# Side-chain replacements in a minibinder against an IS200-like transposase domain

The target was a transposase IS200-like domain-containing protein from Cyanophyceae.

Target sequence: MPRLPRNLPSNCTFHITVRCNNKEFNLAKRATRELLLEVIAKAKKKFEFKLYGLCIMRNHVHYLLGSENPEELPKLMHWLNWYSAMVLNQFLHRTGHFWEQRYFSEAISNSDRDRILKTLRYIHANPKAAGFTYAFSNYGSYAQLTDDGLTEWHPAFLELATTLYQSG

Starting binder: MKLMTKKDIKKAEKFLKRIKKKEPFLYDILSGILKKIKKAKGSEKRRLLEAAWELYVEAYKYFVKR

Structure prediction before any mutation:
């Protein structure tokens, strides 16, 4: 990633993937995913951001994030990865790095609605593609049109959902 | 379905006091969950009680293995 803040594009949504260190399955237990959800809830109180997509796999996490001040996103990710590592290492009685030091990020223009929707589908399809039974995701919020209290619908999806509601 | 009872909540609070100094980050998150349970109502409270039971059992298991 280039230098903060020179290379953070405006009006974008960011797909971020964070992996457990050494490809370990340190999120396999439901309890670890519940703890991570609570750390994310704490982050929502500390930082200004929208969480459009979330999928917690056994060895990695997908985030789809937005913010009107995108320079906050690196600060958010630094805090989130640090704090969750401390919590999860204490819970699992681990030392050392919980996460890989580098995470993947991809910026998607907010005007590229098809790409955003494809990315959401990709994130929500990860449990099926990997054959896992205990992934935590916000797929249900989109599929059931329900508020989970933690994540938000992306405007690209809201446009699609509005069209569906107006039919009939 | 495994819901925390009022007795289980009291046991969890005693357990949290024991880990506060040694595991302050885990303490912060677990204590936050118990606070949410006290404020929650209806189906939200049931969901939190199920989640808290699993967390309490796993946290206690690892703590006592020392």
């Amino acid at each position: 990633m280039p230098r903060l803040p020179r290379n953070l594009p405006s009006n974008c949504t960011f797909h971020i993937t964070v992996r457990c260190n050494n490809k370990e399955f340190n999120l396999a237990k439901r309890a670890t995913r519940e703890l991570l959800l609570e750390v994310i809830a704490k982050a929502k109180k500390k930082f200004e951001f929208k969480l459009y997509g979330l999928c917690i796999m056994r060895n990695h996490v997908h985030y789809l994030l937005g913010s009107e001040n995108p320079e906050e996103l690196p600060k958010l990710m630094h805090w989130l990865n640090w704090y969750s590592a401390m919590v999860l290492n204490q819970f699992l009685h681990r030392t050392g790095h919980f996460w890989e030091q580098r995470y993947f990020s991809e910026a998607i223009s907010n005007s590229d609605r098809d790409r955003i929707l494809k990315t959401l589908r990709y994130i929500h399809a990860n449990p099926k593609a990997a054959g896992f039974t205990y992934a935590f995701s916000n797929y249900g919020s989109y599929a059931q049109l329900t508020d989970d209290g933690l994540t938000e619908w992306h405007p690209a999806f809201l446009e699609l959902a509005t069209t569906l509601y107006q039919s009939g | 379905m495994k819901l925390m009872t009022k007795k289980d909540i009291k046991k969890a609070e005693k357990f949290l006091k024991r880990i506060k100094k040694k595991e302050p980050f885990l303490y912060d998150i677990l204590s936050g969950i118990l606070k949410k349970i006290k404020k929650a109502k209806g189906s939200e409270k049931r969901r939190l009680l199920e989640a808290a039971w699993e967390l309490y059992v796993e946290a206690y298991k690892y703590f006592v293995k020392r």

Every structure and binding outcome here was computed, not measured.

## Around target Phe91

The first mutant changed the binder's proline 24 to histidine, glutamate 54 to glutamine, alanine 59 to phenylalanine and tyrosine 62 to asparagine. On the target, these had respectively grazed Gln90, formed a salt bridge with Arg30, and rested on Phe91 and His93. My guess from the prediction was that binding weakened drastically. No reliable pose emerged, perhaps because phenylalanine overfilled the alanine's space.

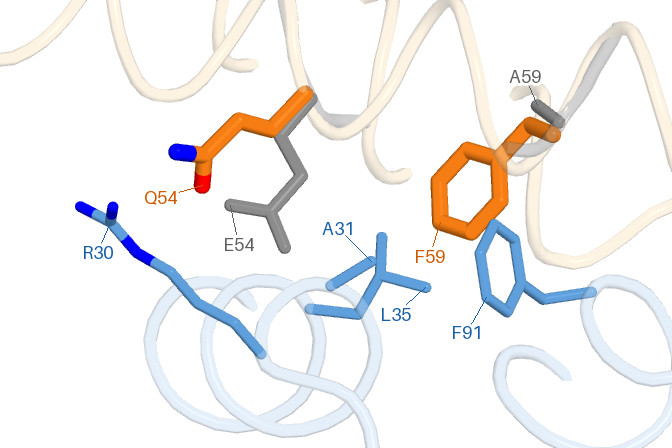
Glutamate 54 to glutamine and alanine 59 to phenylalanine, overlaid on the parent pose near Arg30 and Phe91, with old side chains gray, new ones orange and target residues blue. Throughout, dashed lines are the polar contacts of just the one model drawn; a bond that most other predictions lack is treated as absent in the text.

Next came leucine 26 to asparagine, lysine 36 to arginine, alanine 51 to lysine and alanine 59 to valine. Binder Leu26 had packed against target Leu35, Gln90 and Phe91, while the others met Glu38, Glu34 and Phe91, respectively. The set appeared to impair modelled binding severely, leaving no dependable pose. Polar asparagine plausibly suited that greasy patch poorly.

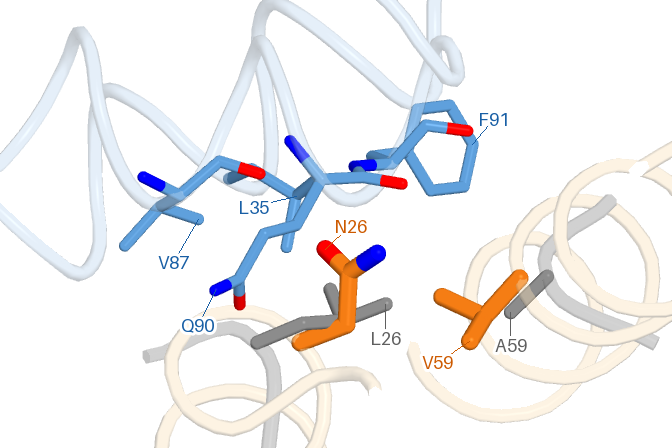
Leucine 26 to asparagine and alanine 59 to valine, overlaid on the parent pose beside target Leu35 and Phe91.

Another mutant combined glycine 32 to serine, tyrosine 62 to glycine and phenylalanine 63 to glycine. Only the tyrosine had held a steady target contact, with His93. This binder was predicted to bind more strongly and became the parent sequence. Its Ser32 hydrogen-bonded to target Glu38, possibly outweighing the reduced His93 contact, though no replacement was tested alone.

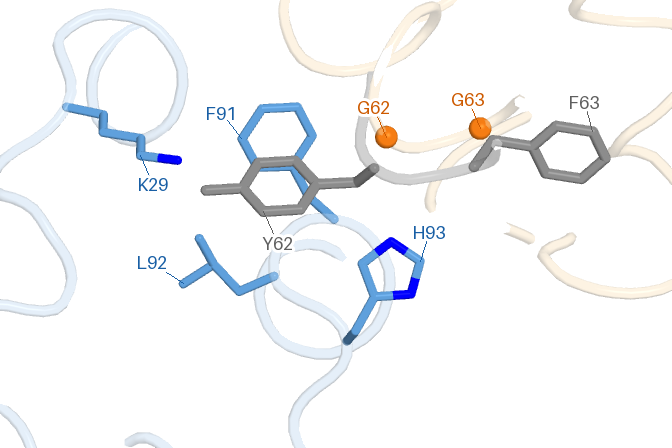
Tyrosine 62 and phenylalanine 63 to glycine, near target Phe91 and His93.

Lysine 22 to arginine and glutamate 50 to alanine, at residues skimming target Gln90 and Arg30, accompanied leucine 55 to phenylalanine and glutamate 58 to histidine. Binder Leu55 had covered target Ala31, Glu34 and Leu35, and Glu58 had paired with target Lys29. I read the prediction as weaker binding. The salt bridge vanished and binder Phe55 turned to target Phe91, which lost contact with binder Ala59, suggesting crowding.

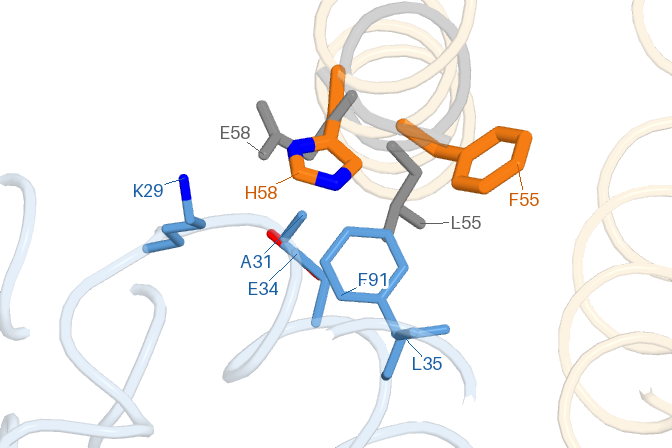
Leucine 55 to phenylalanine and glutamate 58 to histidine, among target Lys29, Ala31, Leu35 and Phe91.

## The target helix from Trp82 to Gln90

The next replacements were glutamate 23 to arginine, phenylalanine 25 to proline and glutamate 58 to glutamine. The glutamates had met target Gln90 and Lys29. The phenylalanine had spanned target Trp82, Tyr83, Met86, Val87 and Gln90, with a backbone hydrogen bond to the last. Predicted binding appeared to suffer badly. Binder Pro25 kept only Tyr83 and Met86, and the Lys29 salt bridge disappeared, both plausible costs.

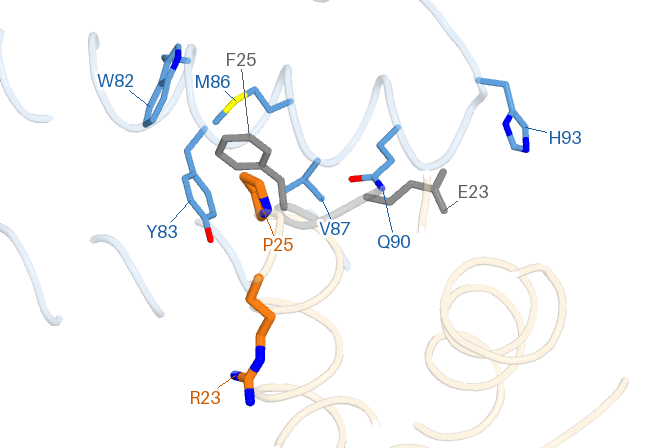
Phenylalanine 25 to proline and glutamate 23 to arginine, beside target Trp82, Tyr83 and Gln90.

Phenylalanine 25 to proline, on the same patch, was then paired with glycine 63 to tyrosine, where the glycine had no steady partner. This binder was expected to bind more weakly than the parent sequence. Its Tyr63 only brushed target His93, and its Pro25 missed target Trp82 and Val87. Proline also lacks a backbone NH, which probably explained the lost hydrogen bond to Gln90.

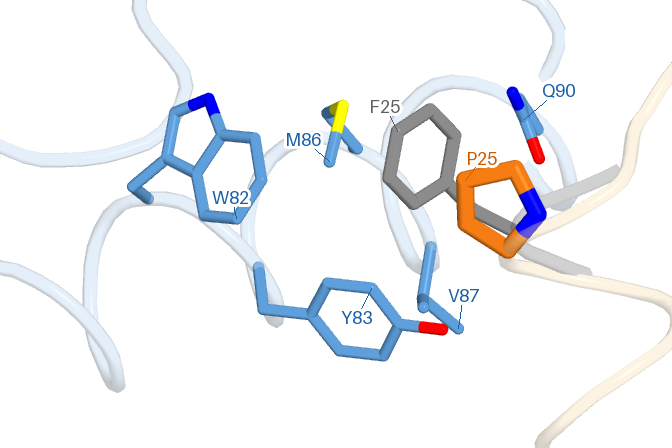
Phenylalanine 25 to proline, against target Tyr83, Met86 and Gln90.

Another mutant joined phenylalanine 25 to proline with glutamate 58 to glutamine, at the partner of target Lys29, and glycine 62 to asparagine, where the glycine grazed target His93. My computed guess was that binding weakened. Binder Asn62 packed on His93, apparently too little to offset the lost salt bridge and aromatic packing.

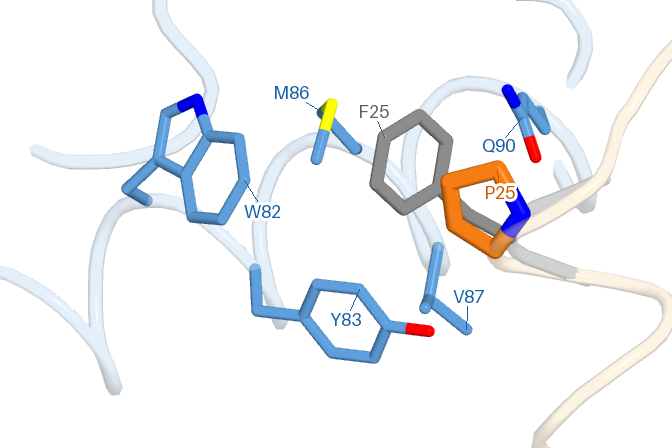
Phenylalanine 25 to proline, facing target Trp82, Met86 and Val87.

Glutamate 23 to histidine, leucine 26 to phenylalanine, isoleucine 29 to threonine and glycine 62 to glutamate followed. The outer two had bordered target Gln90 and His93. Binder Leu26 had contacted target Leu35, Gln90 and Phe91, and Ile29 had nestled among target Leu35, Glu38, Val39, Tyr83 and Val87. The combination appeared to damage predicted binding heavily. The pose shifted, with binder Thr29 leaving Val39, Tyr83 and Val87, perhaps because its hydroxyl suited that hydrophobic surface poorly.

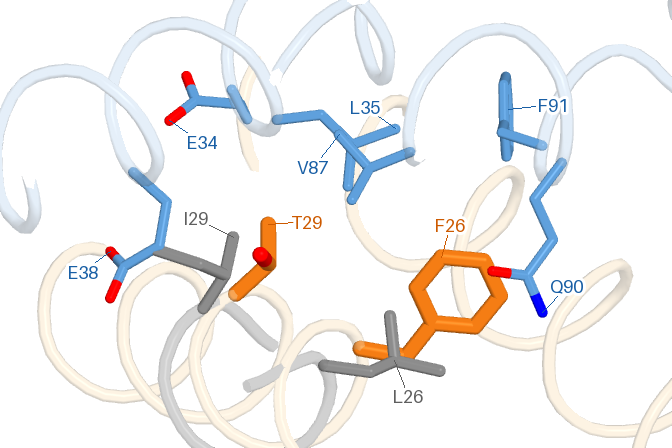
Isoleucine 29 to threonine and leucine 26 to phenylalanine near target Leu35 and Phe91, with the old binder overlaid on the new pose.

Then came proline 24 to glycine, leucine 26 to alanine, leucine 30 to tyrosine and leucine 55 to valine. The proline had skimmed target Gln90, and the leucines had all touched target Leu35, Leu30 only lightly. This binder was modelled as binding far more weakly. None of the new side chains reached Leu35, so lost hydrophobic cover was a likely cause.

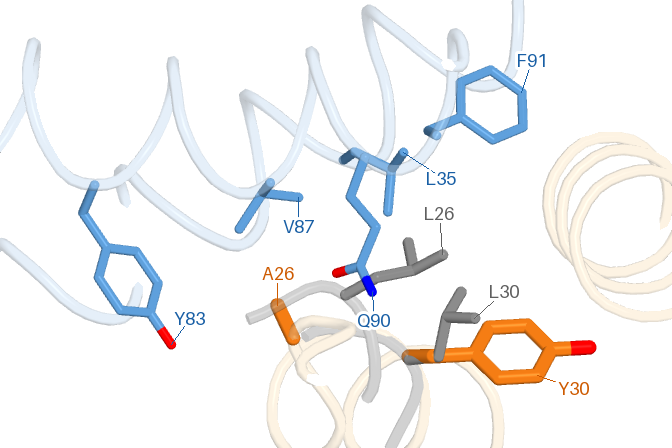
Leucine 26 to alanine and leucine 30 to tyrosine, near target Leu35, Val87 and Phe91.

## The face from target Arg30 to Glu38 and its neighbors

One mutant carried glutamate 23 to aspartate, arginine 47 to tyrosine, glutamate 54 to arginine and alanine 59 to glutamine. These had contacted target Gln90, Glu34, Arg30 and Phe91, respectively, the middle two through salt bridges. I took the prediction to mean much weaker binding. No trustworthy pose formed, possibly because both charge pairs were removed and binder Arg54 would repel target Arg30.

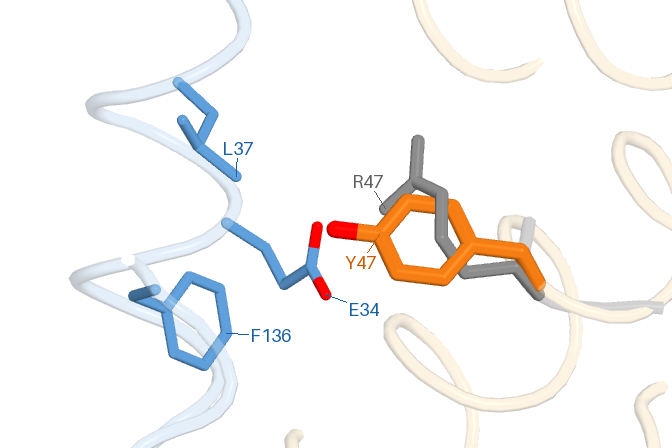
Arginine 47 to tyrosine, overlaid on the parent pose near target Glu34, Leu37 and Phe136.

Glutamate 23 to arginine and phenylalanine 25 to proline, both at residues touching target Gln90, were next tried as a pair. They appeared to impair computed binding. Binder Arg23 hydrogen-bonded to the Gln90 backbone, but Pro25 again missed target Trp82 and Val87. The drop was smaller than when glutamate 58 to glutamine was included, suggesting that the Lys29 salt bridge mattered in this parent sequence.

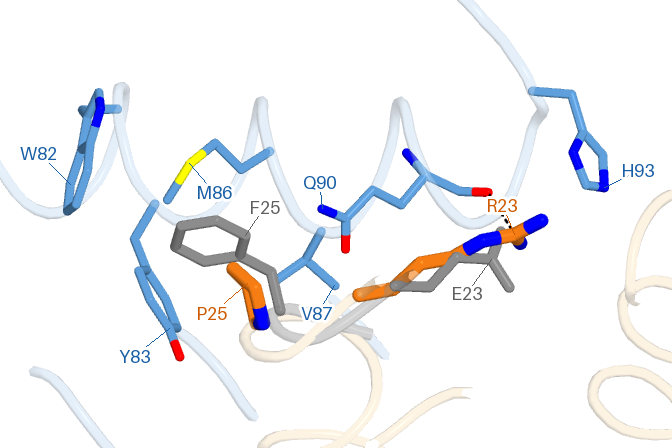
Phenylalanine 25 to proline and glutamate 23 to arginine, near target Tyr83, Met86 and Gln90.

The following mutant had glutamate 50 to glutamine, leucine 55 to arginine, alanine 59 to valine and arginine 66 to methionine. On the target, these had respectively grazed Arg30, covered Ala31 and Leu35, rested on Phe91 and hydrogen-bonded to His93. This binder was predicted to bind much more weakly, with no credible pose. Burying a charge at position 55 or crowding position 59 could have been responsible.

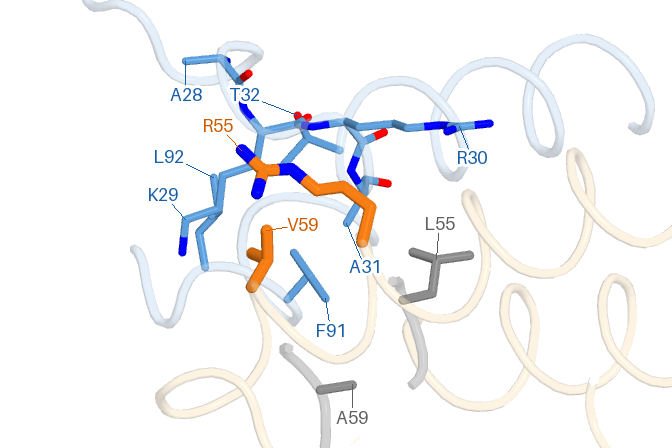
Leucine 55 to arginine and alanine 59 to valine, overlaid on the parent pose near target Ala31 and Phe91.

Isoleucine 29 to phenylalanine, serine 32 to asparagine, isoleucine 33 to arginine and leucine 55 to phenylalanine came together. The first three had all touched target Glu38, and binder Ile29 and Leu55 shared target Leu35. My guess from the model was a steep loss of binding. No convincing pose emerged, perhaps because every side chain grew along an already close-fitting surface.

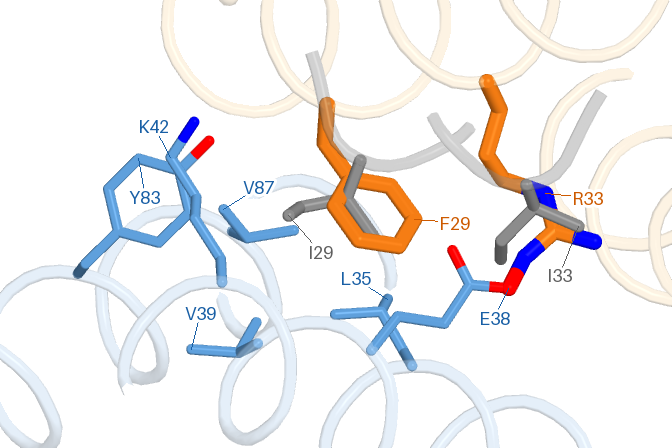
Isoleucine 29 to phenylalanine and isoleucine 33 to arginine, near target Leu35, Glu38 and Val39.

## Target Gln90, His93 and Lys29

Phenylalanine 25 to proline returned with leucine 30 to phenylalanine, glycine 62 to asparagine and glycine 63 to tyrosine. Binder Phe25 had covered the target's Trp82 to Gln90 patch, while Leu30 and Gly62 had grazed target Leu35 and His93, and Gly63 had no steady partner. The set appeared to improve predicted binding and became the parent sequence. Binder Asn62 hydrogen-bonded to the target's Phe91 backbone and, through its own backbone, to His93, while Pro25 now reached Val87. Phe30 had no steady target contact and may have adjusted the binder's own packing, but its contribution was not isolated.

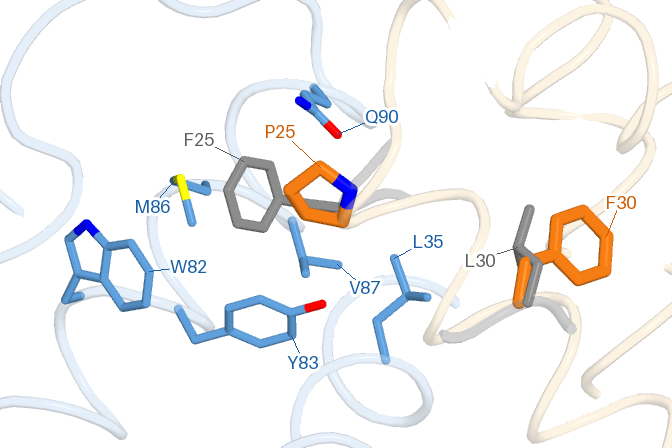
Phenylalanine 25 to proline and leucine 30 to phenylalanine, near target Leu35, Tyr83 and Val87.

Glutamate 23 to arginine and glutamate 58 to glutamine were then revisited, at residues touching target Gln90 and salt-bridged to target Lys29. This binder was computed to bind more strongly and became the parent sequence. Its Gln58 hydrogen-bonded to Lys29, and its Ile33 gained target Glu34 and Leu35. The same pair had fared badly alongside Pro25 earlier, so its value seemingly depended on the replacements at 30, 62 and 63.

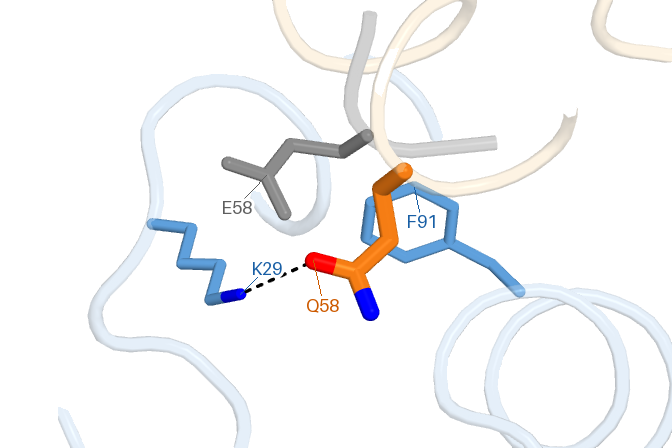
Glutamate 58 to glutamine, beside target Lys29 and Phe91.

## Target Leu35, Val87 and the surrounding rim

Next were leucine 26 to glutamine, isoleucine 29 to threonine and glutamate 54 to lysine. The leucine had met target Gln90 and Phe91, the isoleucine had filled the patch around Leu35 and Val87, and the glutamate had hydrogen-bonded to the Arg30 and Ala31 backbone. I judged from the prediction that binding fell sharply. No reliable pose remained, plausibly because hydrophobic contacts turned polar and lysine could not accept those hydrogen bonds.

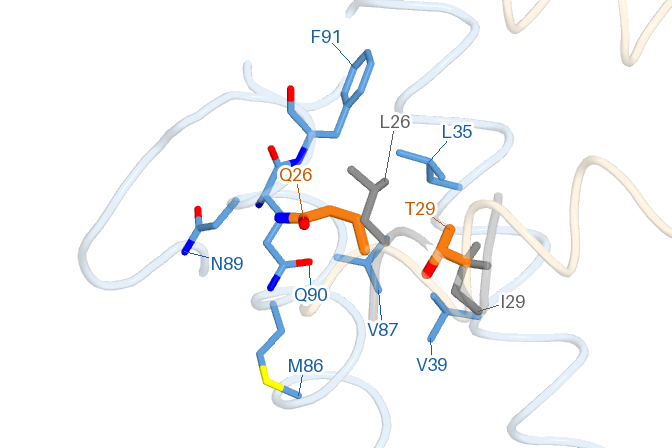
Isoleucine 29 to threonine and leucine 26 to glutamine, overlaid on the parent pose near target Leu35, Val87 and Phe91.

Another mutant combined leucine 26 to methionine, isoleucine 29 to leucine, isoleucine 33 to lysine and arginine 47 to isoleucine. The leucine had touched target Phe91, both isoleucines had packed on target Leu35, and the arginine had paired with target Glu34. These appeared to impair modelled binding greatly, yielding no dependable pose. The new charge beside Leu35 and the lost salt bridge were my main suspects.

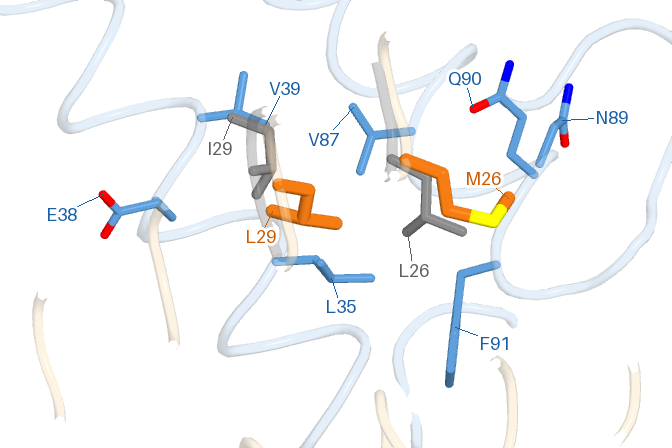
Isoleucine 29 to leucine and leucine 26 to methionine, overlaid on the parent pose near target Leu35, Val39 and Phe91.

Arginine 23 to phenylalanine, leucine 26 to phenylalanine, isoleucine 29 to alanine and leucine 55 to isoleucine followed. The first two had touched target Gln90, and the others target Leu35. This binder was expected to bind about as strongly as the parent sequence, which was kept. Its Ala29 touched only target Val87, but Phe26 reached Leu35 and Ile55 kept the leucine's partners, so a larger neighbor may have compensated for the smaller one.

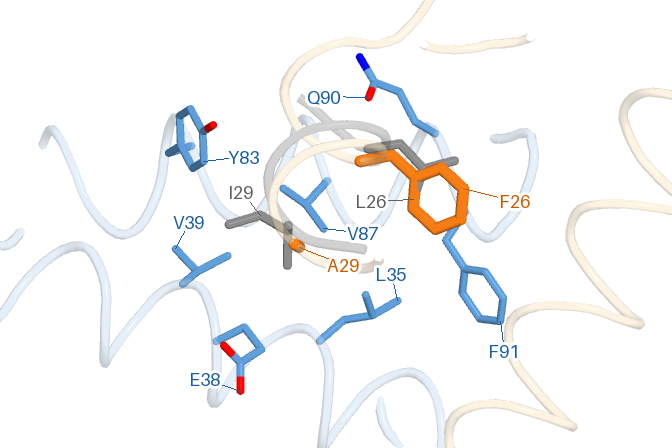
Isoleucine 29 to alanine and leucine 26 to phenylalanine, around target Leu35, Val87 and Phe91.

Proline 25 to histidine, arginine 47 to alanine, glutamate 50 to asparagine and arginine 66 to tyrosine altered residues that had respectively met the target's Tyr83 patch, Glu34, Arg30 and His93. My guess from the computation was much weaker binding. Binder His25 added hydrogen bonds to target Gln90, but the Glu34 salt bridge went, as did the bonds from binder Glu54 to the target backbone. Those losses may have dominated, though the contacts did not clearly explain so large a drop.

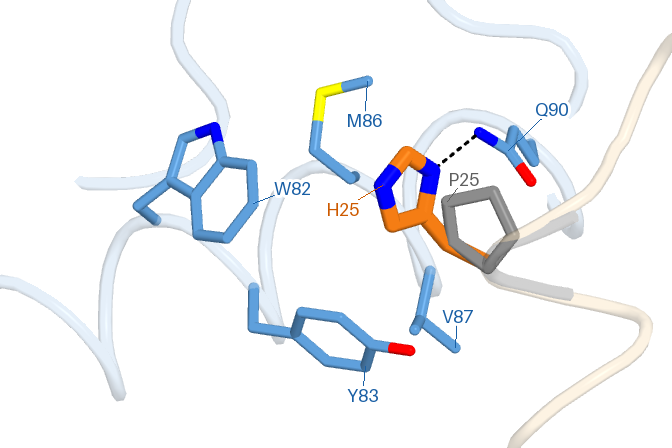
Proline 25 to histidine, against target Tyr83, Met86 and Gln90.

## What the target favored

The best design carried Arg23, Pro25, Phe30, Ser32, Gln58, Asn62 and Tyr63. It was predicted to bind far better than the starting binder, with a confidently modelled interface.

Final binder: MKLMTKKDIKKAEKFLKRIKKKRPPLYDIFSSILKKIKKAKGSEKRRLLEAAWELYVQAYKNYVKR

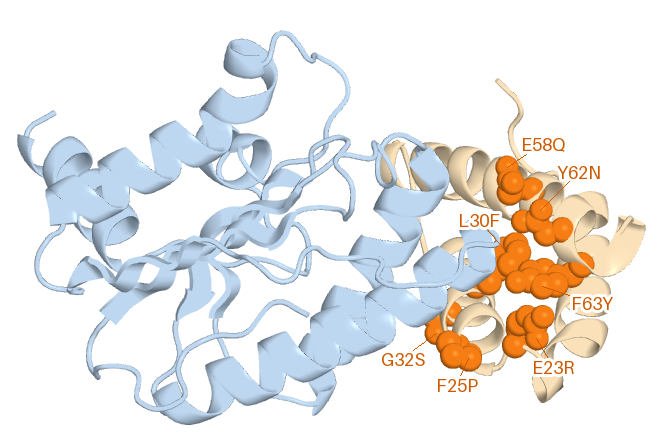
The final complex, with the target pale blue, the binder pale orange and side chains differing from the start as orange spheres.

The predictions favored hydrophobic side chains at binder positions 26, 29, 33 and 55, covering target Leu35, Val39, Val87 and Phe91. Their sizes could be traded in one combination, but every mutant with a polar or charged residue there fared far worse. Position 25 packed on target Tyr83 and Met86, with proline favored only in the company of Phe30, Asn62 and Tyr63.

Around that center, the favored design paired binder Asp28 with target Lys42, Lys36 with Glu38 and Arg47 with Glu34. Binder Glu54 bonded to the target's Arg30 and Ala31 backbone, and Gln58 to Lys29, while Asn62, Tyr63 and Arg66 engaged the stretch from target Gln90 to His93. The predictions argued against enlarging binder Ala59 or replacing Arg47 or Glu54, although each of those changes was only tested alongside others.